# Recognition of a putative Se/S carrier-like protein by a nanobody

The surface covered in this case is the face of a helix near the target's C-terminus, together with the tail that follows it. The target is a putative Se/S carrier protein-like domain-containing protein from Oscillospiraceae, possibly a single domain of it, and the binder is a nanobody. All structures and binding effects described here are computed, not measured.

Target sequence: MGKSYLIIAKNTGQMMLVDKIMRDNGIKTEIVPAPPRPGMACTKAVKISDSGLSLGKQLLSEKKVEVNSIVADEALVLGAFINSKLN

Starting nanobody: QVQLQESGGGLVQAGGSLRLSCAASAALSRFLVMGWYRQAPGKERAAAAAATSGGLTYAADSVKGRFTISRDNAKNTVYLQMNSLKPEDTAVYYCAAVSSSDLSRMYWGQGTQVTVSS

Predicted starting complex, target first:
Amino acid sequence: MGKSYLIIAKNTGQMMLVDKIMRDNGIKTEIVPAPPRPGMACTKAVKISDSGLSLGKQLLSEKKVEVNSIVADEALVLGAFINSKLN
Amino acid sequence: QVQLQESGGGLVQAGGSLRLSCAASAALSRFLVMGWYRQAPGKERAAAAAATSGGLTYAADSVKGRFTISRDNAKNTVYLQMNSLKPEDTAVYYCAAVSSSDLSRMYWGQGTQVTVSS
Repeated sequence: MGKSYLIIAKNTGQMMLVDKIMRDNGIKTEIVPAPPRPGMACTKAVKISDSGLSLGKQLLSEKKVEVNSIVADEALVLGAFINSKLN
Repeated sequence: QVQLQESGGGLVQAGGSLRLSCAASAALSRFLVMGWYRQAPGKERAAAAAATSGGLTYAADSVKGRFTISRDNAKNTVYLQMNSLKPEDTAVYYCAAVSSSDLSRMYWGQGTQVTVSS
């Protein structure tokens, strides 16, 4: 099963920067609604696949981009849970 | 190490109710998905109900409107309220979970028997 992660940026400007960094380095992205969070300044998140997660985290660290969080896409994981596609 | 312990199973007459509990050895916030599978005699194990930490839920068509899943963070416990029980709900019910830290792995409880007599 292909898992996805949501990168929750601190603000819209950072979200756009994260998106560009991922795309410039061959990581496919999708801009999706972010889960509600206290103090949330950006209503959108950058979605990437699990295959891009390790490189994505490395790129953000190298460029000193400190995002709010990186969380699993709950709907996708719920679907995998329901269909017994997890070990 | 994650451990899940079910309780609340038993024998009940059709139309009755039971509440299953699943106590987790770690805080519920560390589980992205928690839910219940069931396996009836001679059948494959199938998901009955599930909830994500963010409030997204699932219920199988056969239990929609009758089963309600909830989570109690203070007690590290997830509940399955089973109402209007039918003989076809007879099964072993397994608590199952996915940790936020390892999305490829599913953790399982030991199972609790639910028997619904007509």

Residues are numbered sequentially along each chain, without an antibody numbering scheme. The target's helix presents acidic Glu74 and hydrophobic Val77, Leu78, Phe81 and Ile82 to the nanobody's three CDR loops and framework. Each trial makes one substitution in the current lead, the best design up to that point, and is compared with it.

## Trial 1: Y58I

Tyr58, in the binder's CDR2, rests against target Leu78 and Ile82. In silico, Y58I probably lowers affinity. The variant cannot be placed reliably on the target, so its contacts are unknown. Isoleucine may lack the reach and flat face with which the ring covers these residues.

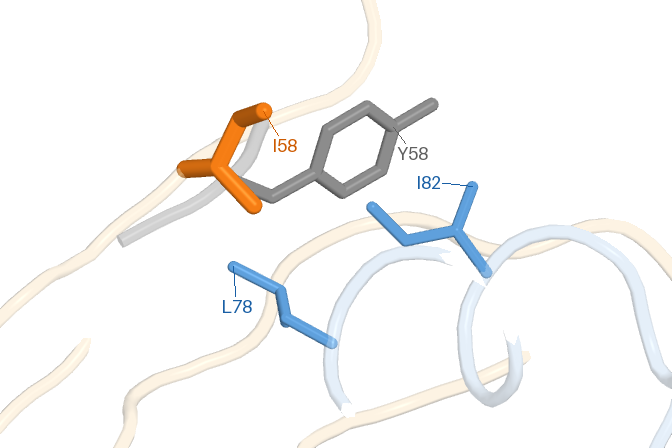
Y58I beside target Leu78 and Ile82, with the old side chain in gray, the new one in orange and the target's residues in blue. Dashes in these pictures mark polar contacts in a single prediction; the text counts only contacts that most of the models share.

## Trial 2: S104L

Ser104, in CDR3, makes a backbone-to-backbone hydrogen bond with target Asn87. With S104L in place, predicted binding is stronger, and the variant becomes the current lead. Leucine keeps that bond and adds contact with target Pro33, Ala34 and Pro35, a nonpolar stretch that likely suits it better than a small hydroxyl side chain.

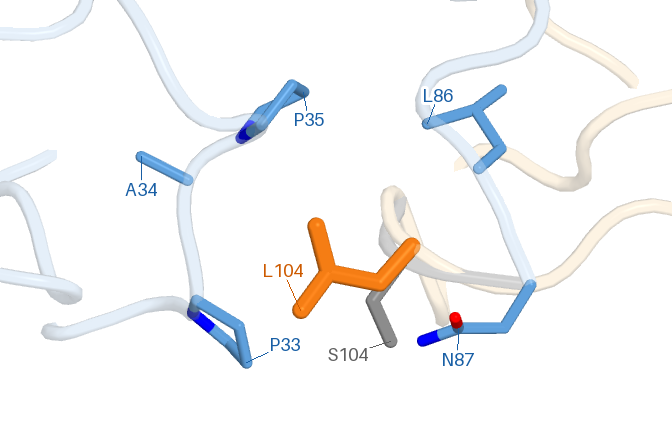
S104L with target Pro33, Ala34, Pro35, Leu86 and Asn87.

## Trial 3: V33W

Binder Val33, in CDR1, sits against Val77, Leu78 and Phe81 of the target's helix. The computed effect of V33W is strongly affinity-reducing. No dependable model of the complex emerges, plausibly because an indole is too large for a site so close to the helix.

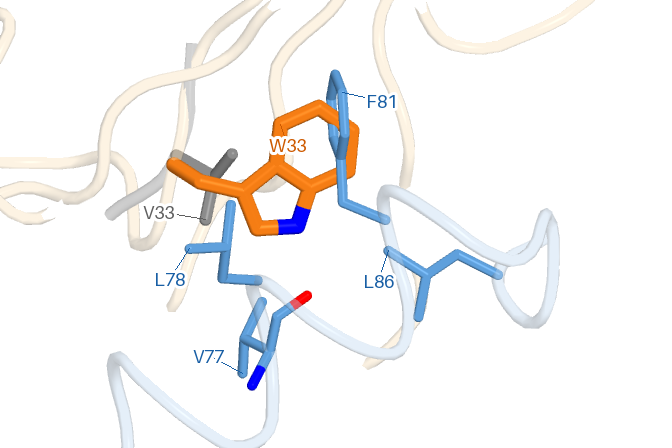
V33W with target Val77, Leu78, Phe81 and Leu86.

## Trial 4: L103D

In the current lead, Leu103 of CDR3 touches target Val77. The L103D variant is expected to bind less tightly. Aspartate finds no lasting partner, and binder Leu32, Leu56 and Leu104 lose contact with target Asp73, Glu74 and Pro33, respectively, although binder Val98 gains target Phe81. A short, charged side chain is probably a poor replacement for hydrophobic contact.

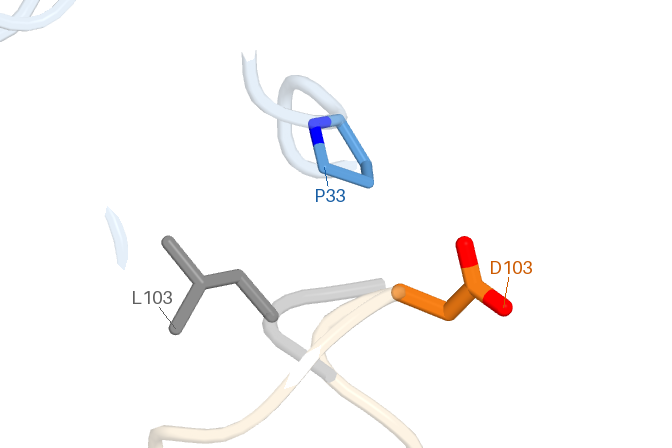
L103D shown with target Pro33.

## Trial 5: A50G

The methyl group of Ala50, in CDR2, meets target Phe81. In silico, A50G should lower affinity. Glycine only grazes target Leu78 and Phe81, and a new contact between binder Leu56 and Leu78 does not compensate. Even one methyl group appears to be useful filling beside the aromatic ring.

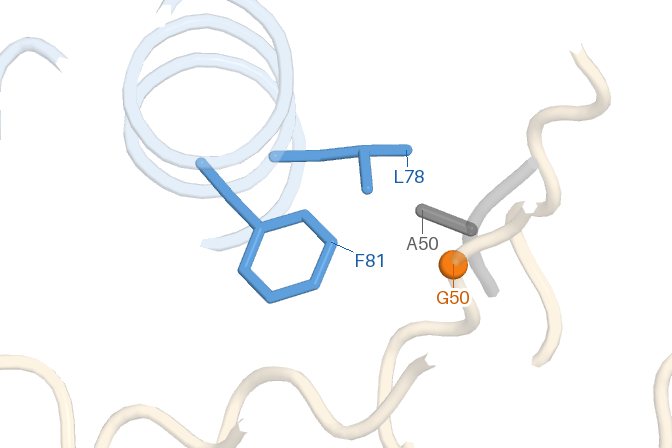
A50G with target Leu78 and Phe81.

## Trial 6: V33I

This substitution adds one carbon to binder Val33, which contacts target Val77, Leu78 and Phe81. With V33I in place, modelled binding is weaker. Isoleucine keeps the same partners, but binder Ala47 loses target Ile82, and binder Met106 loses its backbone hydrogen bond with target Asn87. Together with V33W, this suggests a snug site where extra volume disturbs the fit elsewhere.

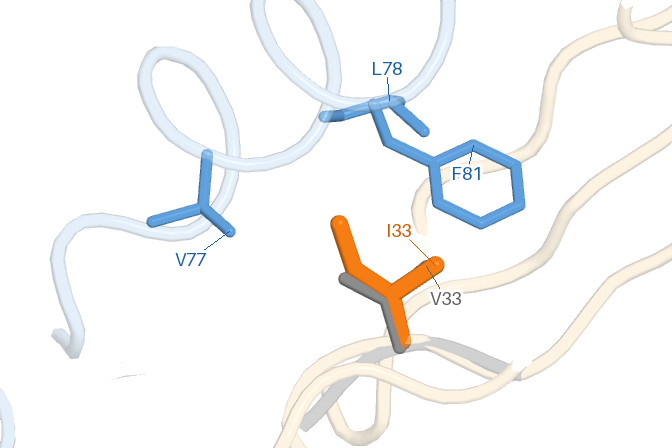
V33I with target Val77, Leu78 and Phe81.

## Trial 7: T52I

Thr52, in CDR2, hydrogen-bonds to target Glu74 and lies against both it and Leu78. T52I is predicted to be sharply affinity-reducing, and its binding position is unresolved. Isoleucine retains the branched shape but has no hydroxyl, so it would likely crowd the carboxylate without offering a hydrogen bond.

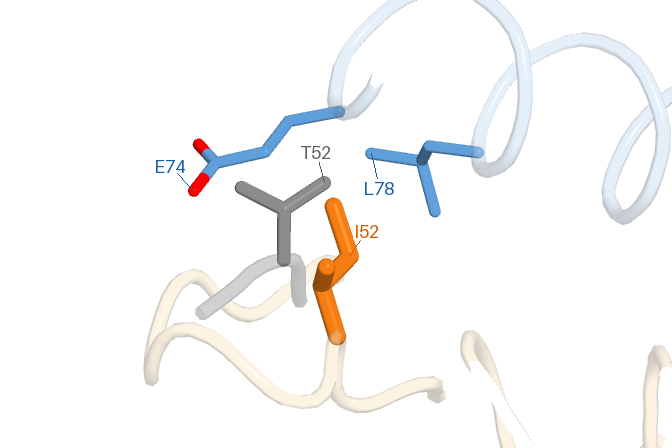
T52I with target Glu74 and Leu78.

## Trial 8: L56V

Leu56, also in CDR2, covers target Glu74 and Ala75. The L56V variant is expected to bind less tightly than the current lead. Valine merely brushes target Leu78, apparently too short to reach the former partners. Binder Tyr37 gains a hydrogen bond to the backbone of target Ser84, without offsetting the loss.

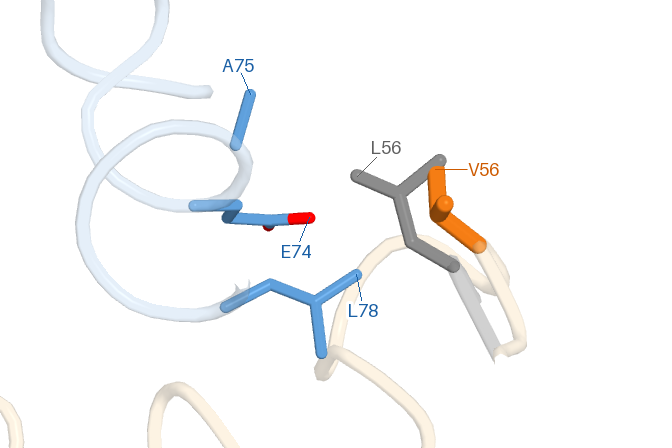
L56V with target Glu74, Ala75 and Leu78.

## Trial 9: L103V

Here binder Leu103, in contact with target Val77, is shortened but stays hydrophobic. In silico, L103V should reduce affinity. Valine makes only glancing contact with target Ala72 and Leu86. Binder Leu32 loses target Asp73, while binder Tyr37 gains hydrogen bonds to the target backbone at Ile82 and Ser84. As with aspartate, insufficient reach may be part of the problem.

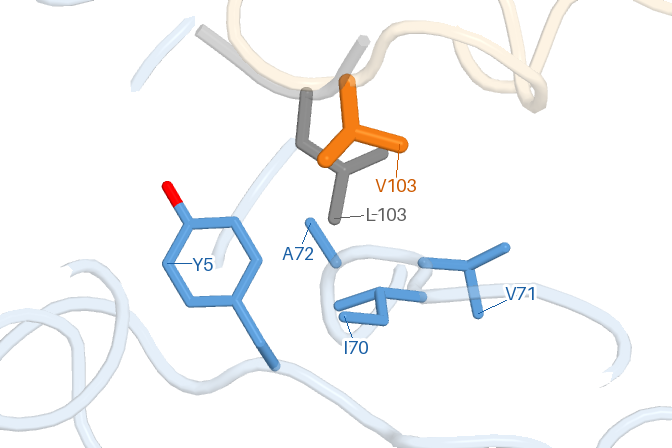
L103V with target Tyr5, Ile70, Val71 and Ala72.

## Trial 10: G35L

Binder Gly35, at the end of CDR1, lies just within reach of target Phe81. With G35L in place, predicted binding is much weaker, and no credible arrangement of the complex is found. The absence of a side chain may be what leaves room for the phenyl ring.

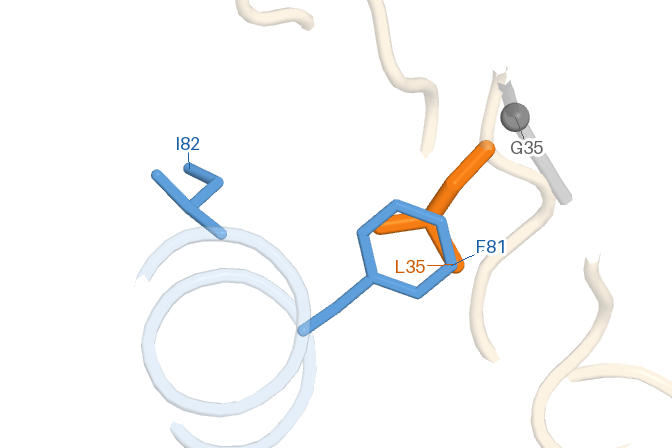
G35L with target Phe81 and Ile82.

## Trial 11: M106W

Met106, in CDR3, lies against target Phe81 and Leu86, and its backbone hydrogen-bonds to that of Asn87. M106W is computed to be strongly affinity-reducing. The variant has no well-defined placement on the target. Flexible methionine can presumably fit between helix and tail where a broad, rigid indole cannot.

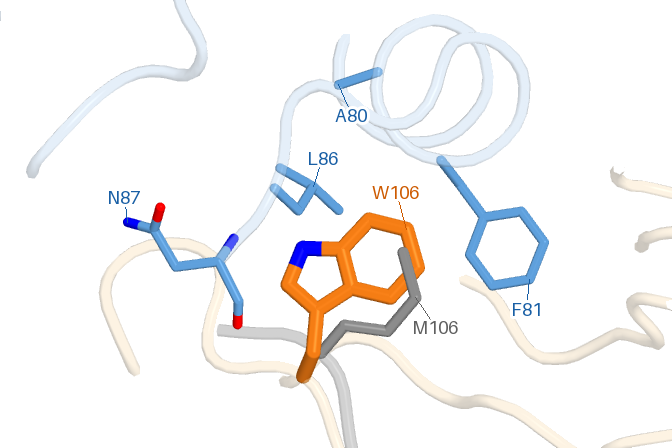
M106W with target Ala80, Phe81, Leu86 and Asn87.

## Trial 12: L103Y

An aromatic ring bearing a hydroxyl replaces binder Leu103, whose partner is target Val77. The L103Y variant is expected to bind more tightly and becomes the current lead, carrying S104L with it.

Tyrosine keeps Val77, extends to target Leu6, Val32 and Pro35, and both contacts and hydrogen-bonds to Lys47 and Asp73. It seems to match a mixed site, with its ring against nonpolar groups and its hydroxyl among charged ones. This apparently outweighs the loss of hydrogen bonds from binder Ser53 to target Glu74 and from the binder's Met106 backbone to target Asn87.

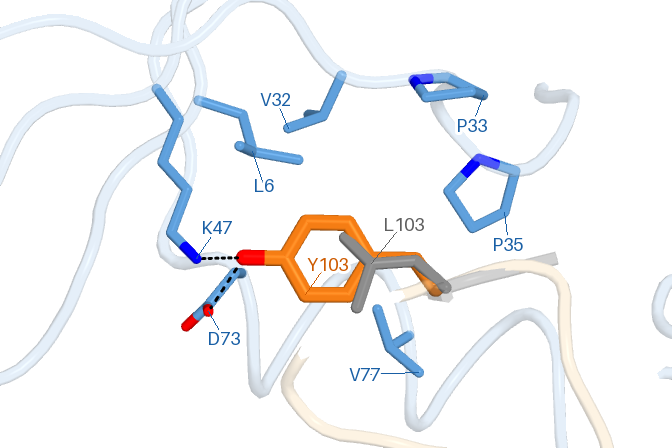
L103Y with target Leu6, Val32, Pro35, Lys47, Asp73 and Val77.

## Trial 13: V98S

Val98, in CDR3, contacts target Val77 and Leu86. In silico, V98S should lower affinity greatly. Serine only skims target Val77 and Phe81, and binder Leu32 loses target Asp73 and Glu74. Binder Tyr37 shifts its hydrogen bond to the backbone of target Ser84, and binder Leu56 gains target Leu78. A small polar group probably leaves this hydrophobic spot underfilled.

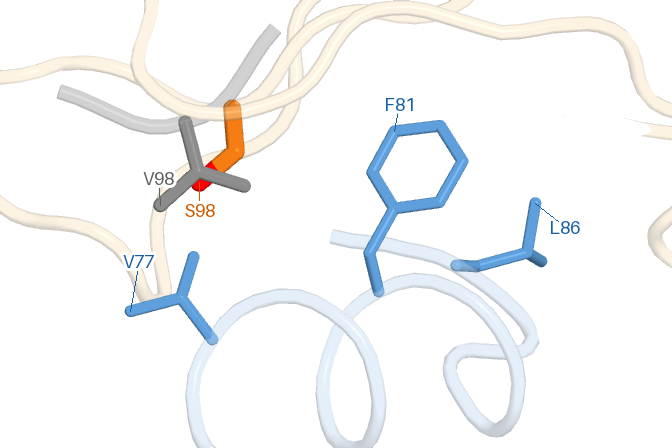
V98S with target Val77, Phe81 and Leu86.

## Trial 14: L32Y

Leu32, in CDR1, lies across target Asp73, Glu74 and Val77. With L32Y in place, modelled binding is far weaker. The model cannot settle on a bound position, so the cause is uncertain. A ring here may compete for space with binder Tyr103, which also touches Asp73 and Val77.

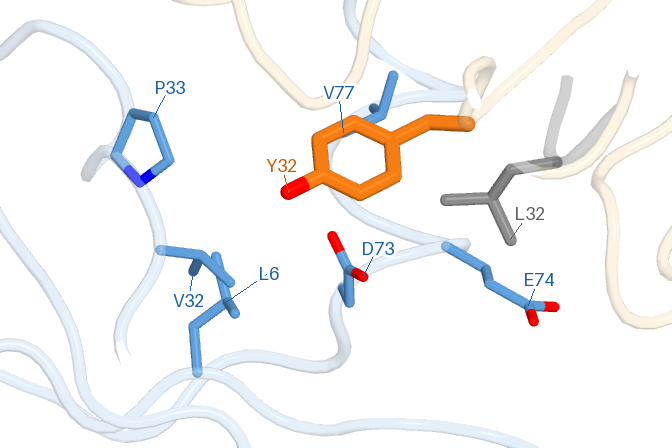
L32Y with target Asp73, Glu74, Val77 and their neighbors.

## Trial 15: Y103W

Binder Tyr103 contacts target Leu6, Val32, Pro35 and Val77 and hydrogen-bonds to Lys47 and Asp73. The predicted effect of Y103W is strongly affinity-reducing. Tryptophan keeps Val77 but otherwise lies against target Lys3 and Tyr5, without those hydrogen bonds. Binder Leu32 loses target Asp73 and Glu74, and binder Leu104 loses target Pro35. Aromatic character alone seems insufficient: tyrosine's shape and hydroxyl likely matter too.

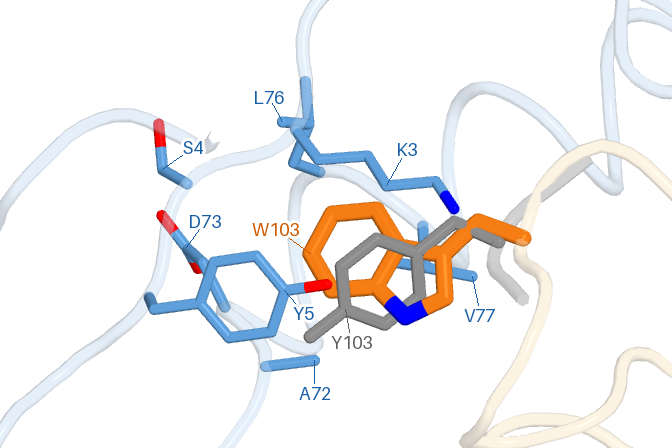
Y103W with target Lys3, Tyr5, Asp73 and Val77, among others.

## Trial 16: S53N

In the current lead, Ser53 of CDR2 has only marginal contact with target Glu74. The S53N variant is expected to bind far less tightly, and it yields no trustworthy complex. The contacts do not explain so large an effect.

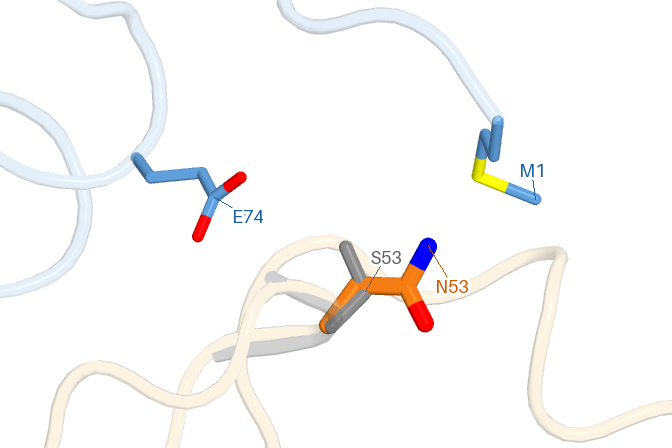
S53N with target Met1 and Glu74.

## Trial 17: Y103R

A positive charge replaces binder Tyr103, which bridges target Lys47 and Asp73 amid nonpolar neighbors. In silico, Y103R should lower affinity substantially. Arginine forms a salt bridge with Asp73 and touches target Val32, but gives up the other hydrophobic contacts and approaches the like charge of Lys47.

Binder Leu32 loses target Asp73 and Glu74, while binder Tyr37 gains hydrogen bonds to the target backbone and binder Leu56 gains target Leu78. Repulsion and lost packing probably cost more than the salt bridge returns.

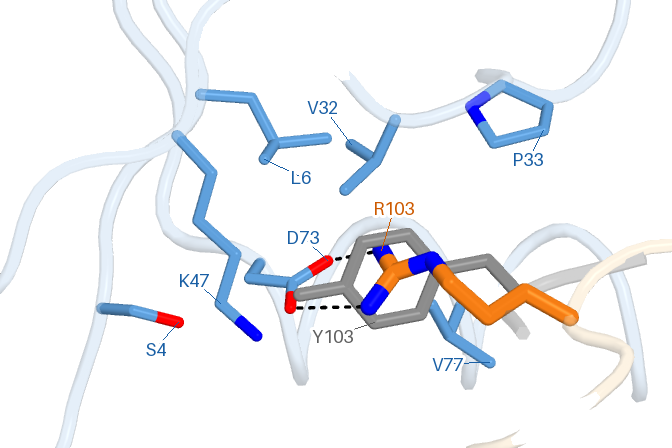
Y103R with target Val32, Lys47, Asp73 and nearby residues.

## Trial 18: S100R

Ser100, in CDR3, makes only faint contact with target Lys47. With S100R in place, predicted binding is stronger, and the variant becomes the current lead. Arginine lies against target Met1, with no salt bridge evident. Its length, which brings the target's N-terminus within reach, is therefore a likelier explanation than its charge.

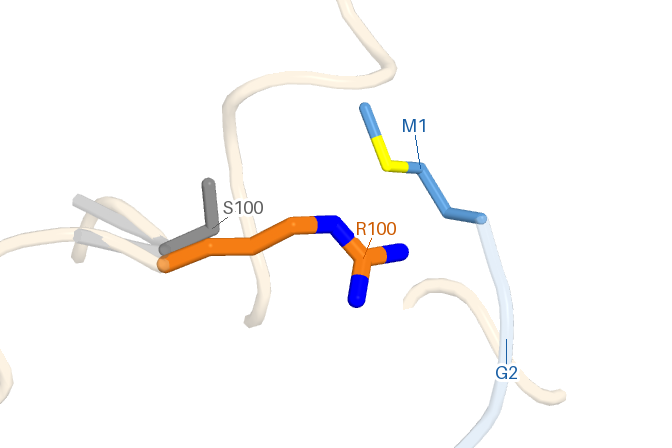
S100R with target Met1 and Gly2.

## The resulting design

The best design overall carries S100R, L103Y and S104L, all in CDR3. It is predicted to bind far better than the starting nanobody, and its interface is modelled with moderate confidence.

Final sequence: QVQLQESGGGLVQAGGSLRLSCAASAALSRFLVMGWYRQAPGKERAAAAAATSGGLTYAADSVKGRFTISRDNAKNTVYLQMNSLKPEDTAVYYCAAVSRSDYLRMYWGQGTQVTVSS

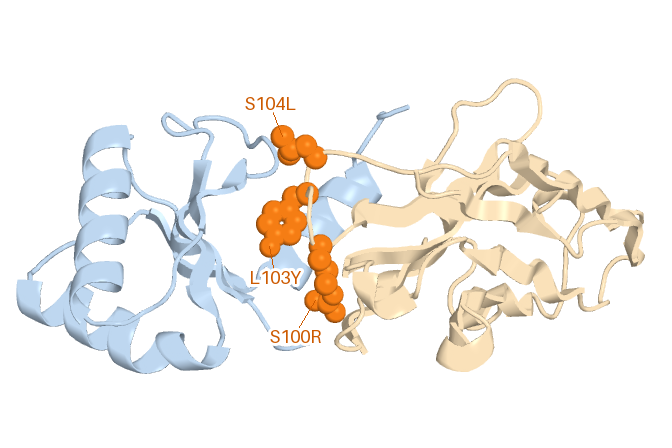
The final complex, with the target in pale blue, the binder in pale orange and the side chains that differ from the start as orange spheres.

## What this target wants from a binder

The predictions favor a close, largely hydrophobic fit over the target's helix. Around target Val77, Leu78 and Phe81, they favor valine at binder positions 33 and 98, alanine at 50, glycine at 35 and flexible methionine at 106. Near target Glu74, they favor the hydroxyl of binder Thr52, serine at 53 and leucine at 32 and 56. Binder Tyr58 is probably worth keeping against target Ile82. Framework Tyr37 and Ala47 also contact the helix, but are untested.

The predicted gains come where CDR3 extends beyond the helix. Position 103 favors tyrosine, which serves both the nonpolar residues and the Lys47 and Asp73 pair of the target. Position 104 favors leucine against target Pro33 and Pro35, and position 100 favors arginine reaching target Met1.

The predictions argue against added bulk at binder positions 32, 33, 35 and 106, smaller side chains at 50, 56 and 98, and loss of the hydroxyl at 52. At 103, they disfavor short or charged side chains as well as the larger tryptophan.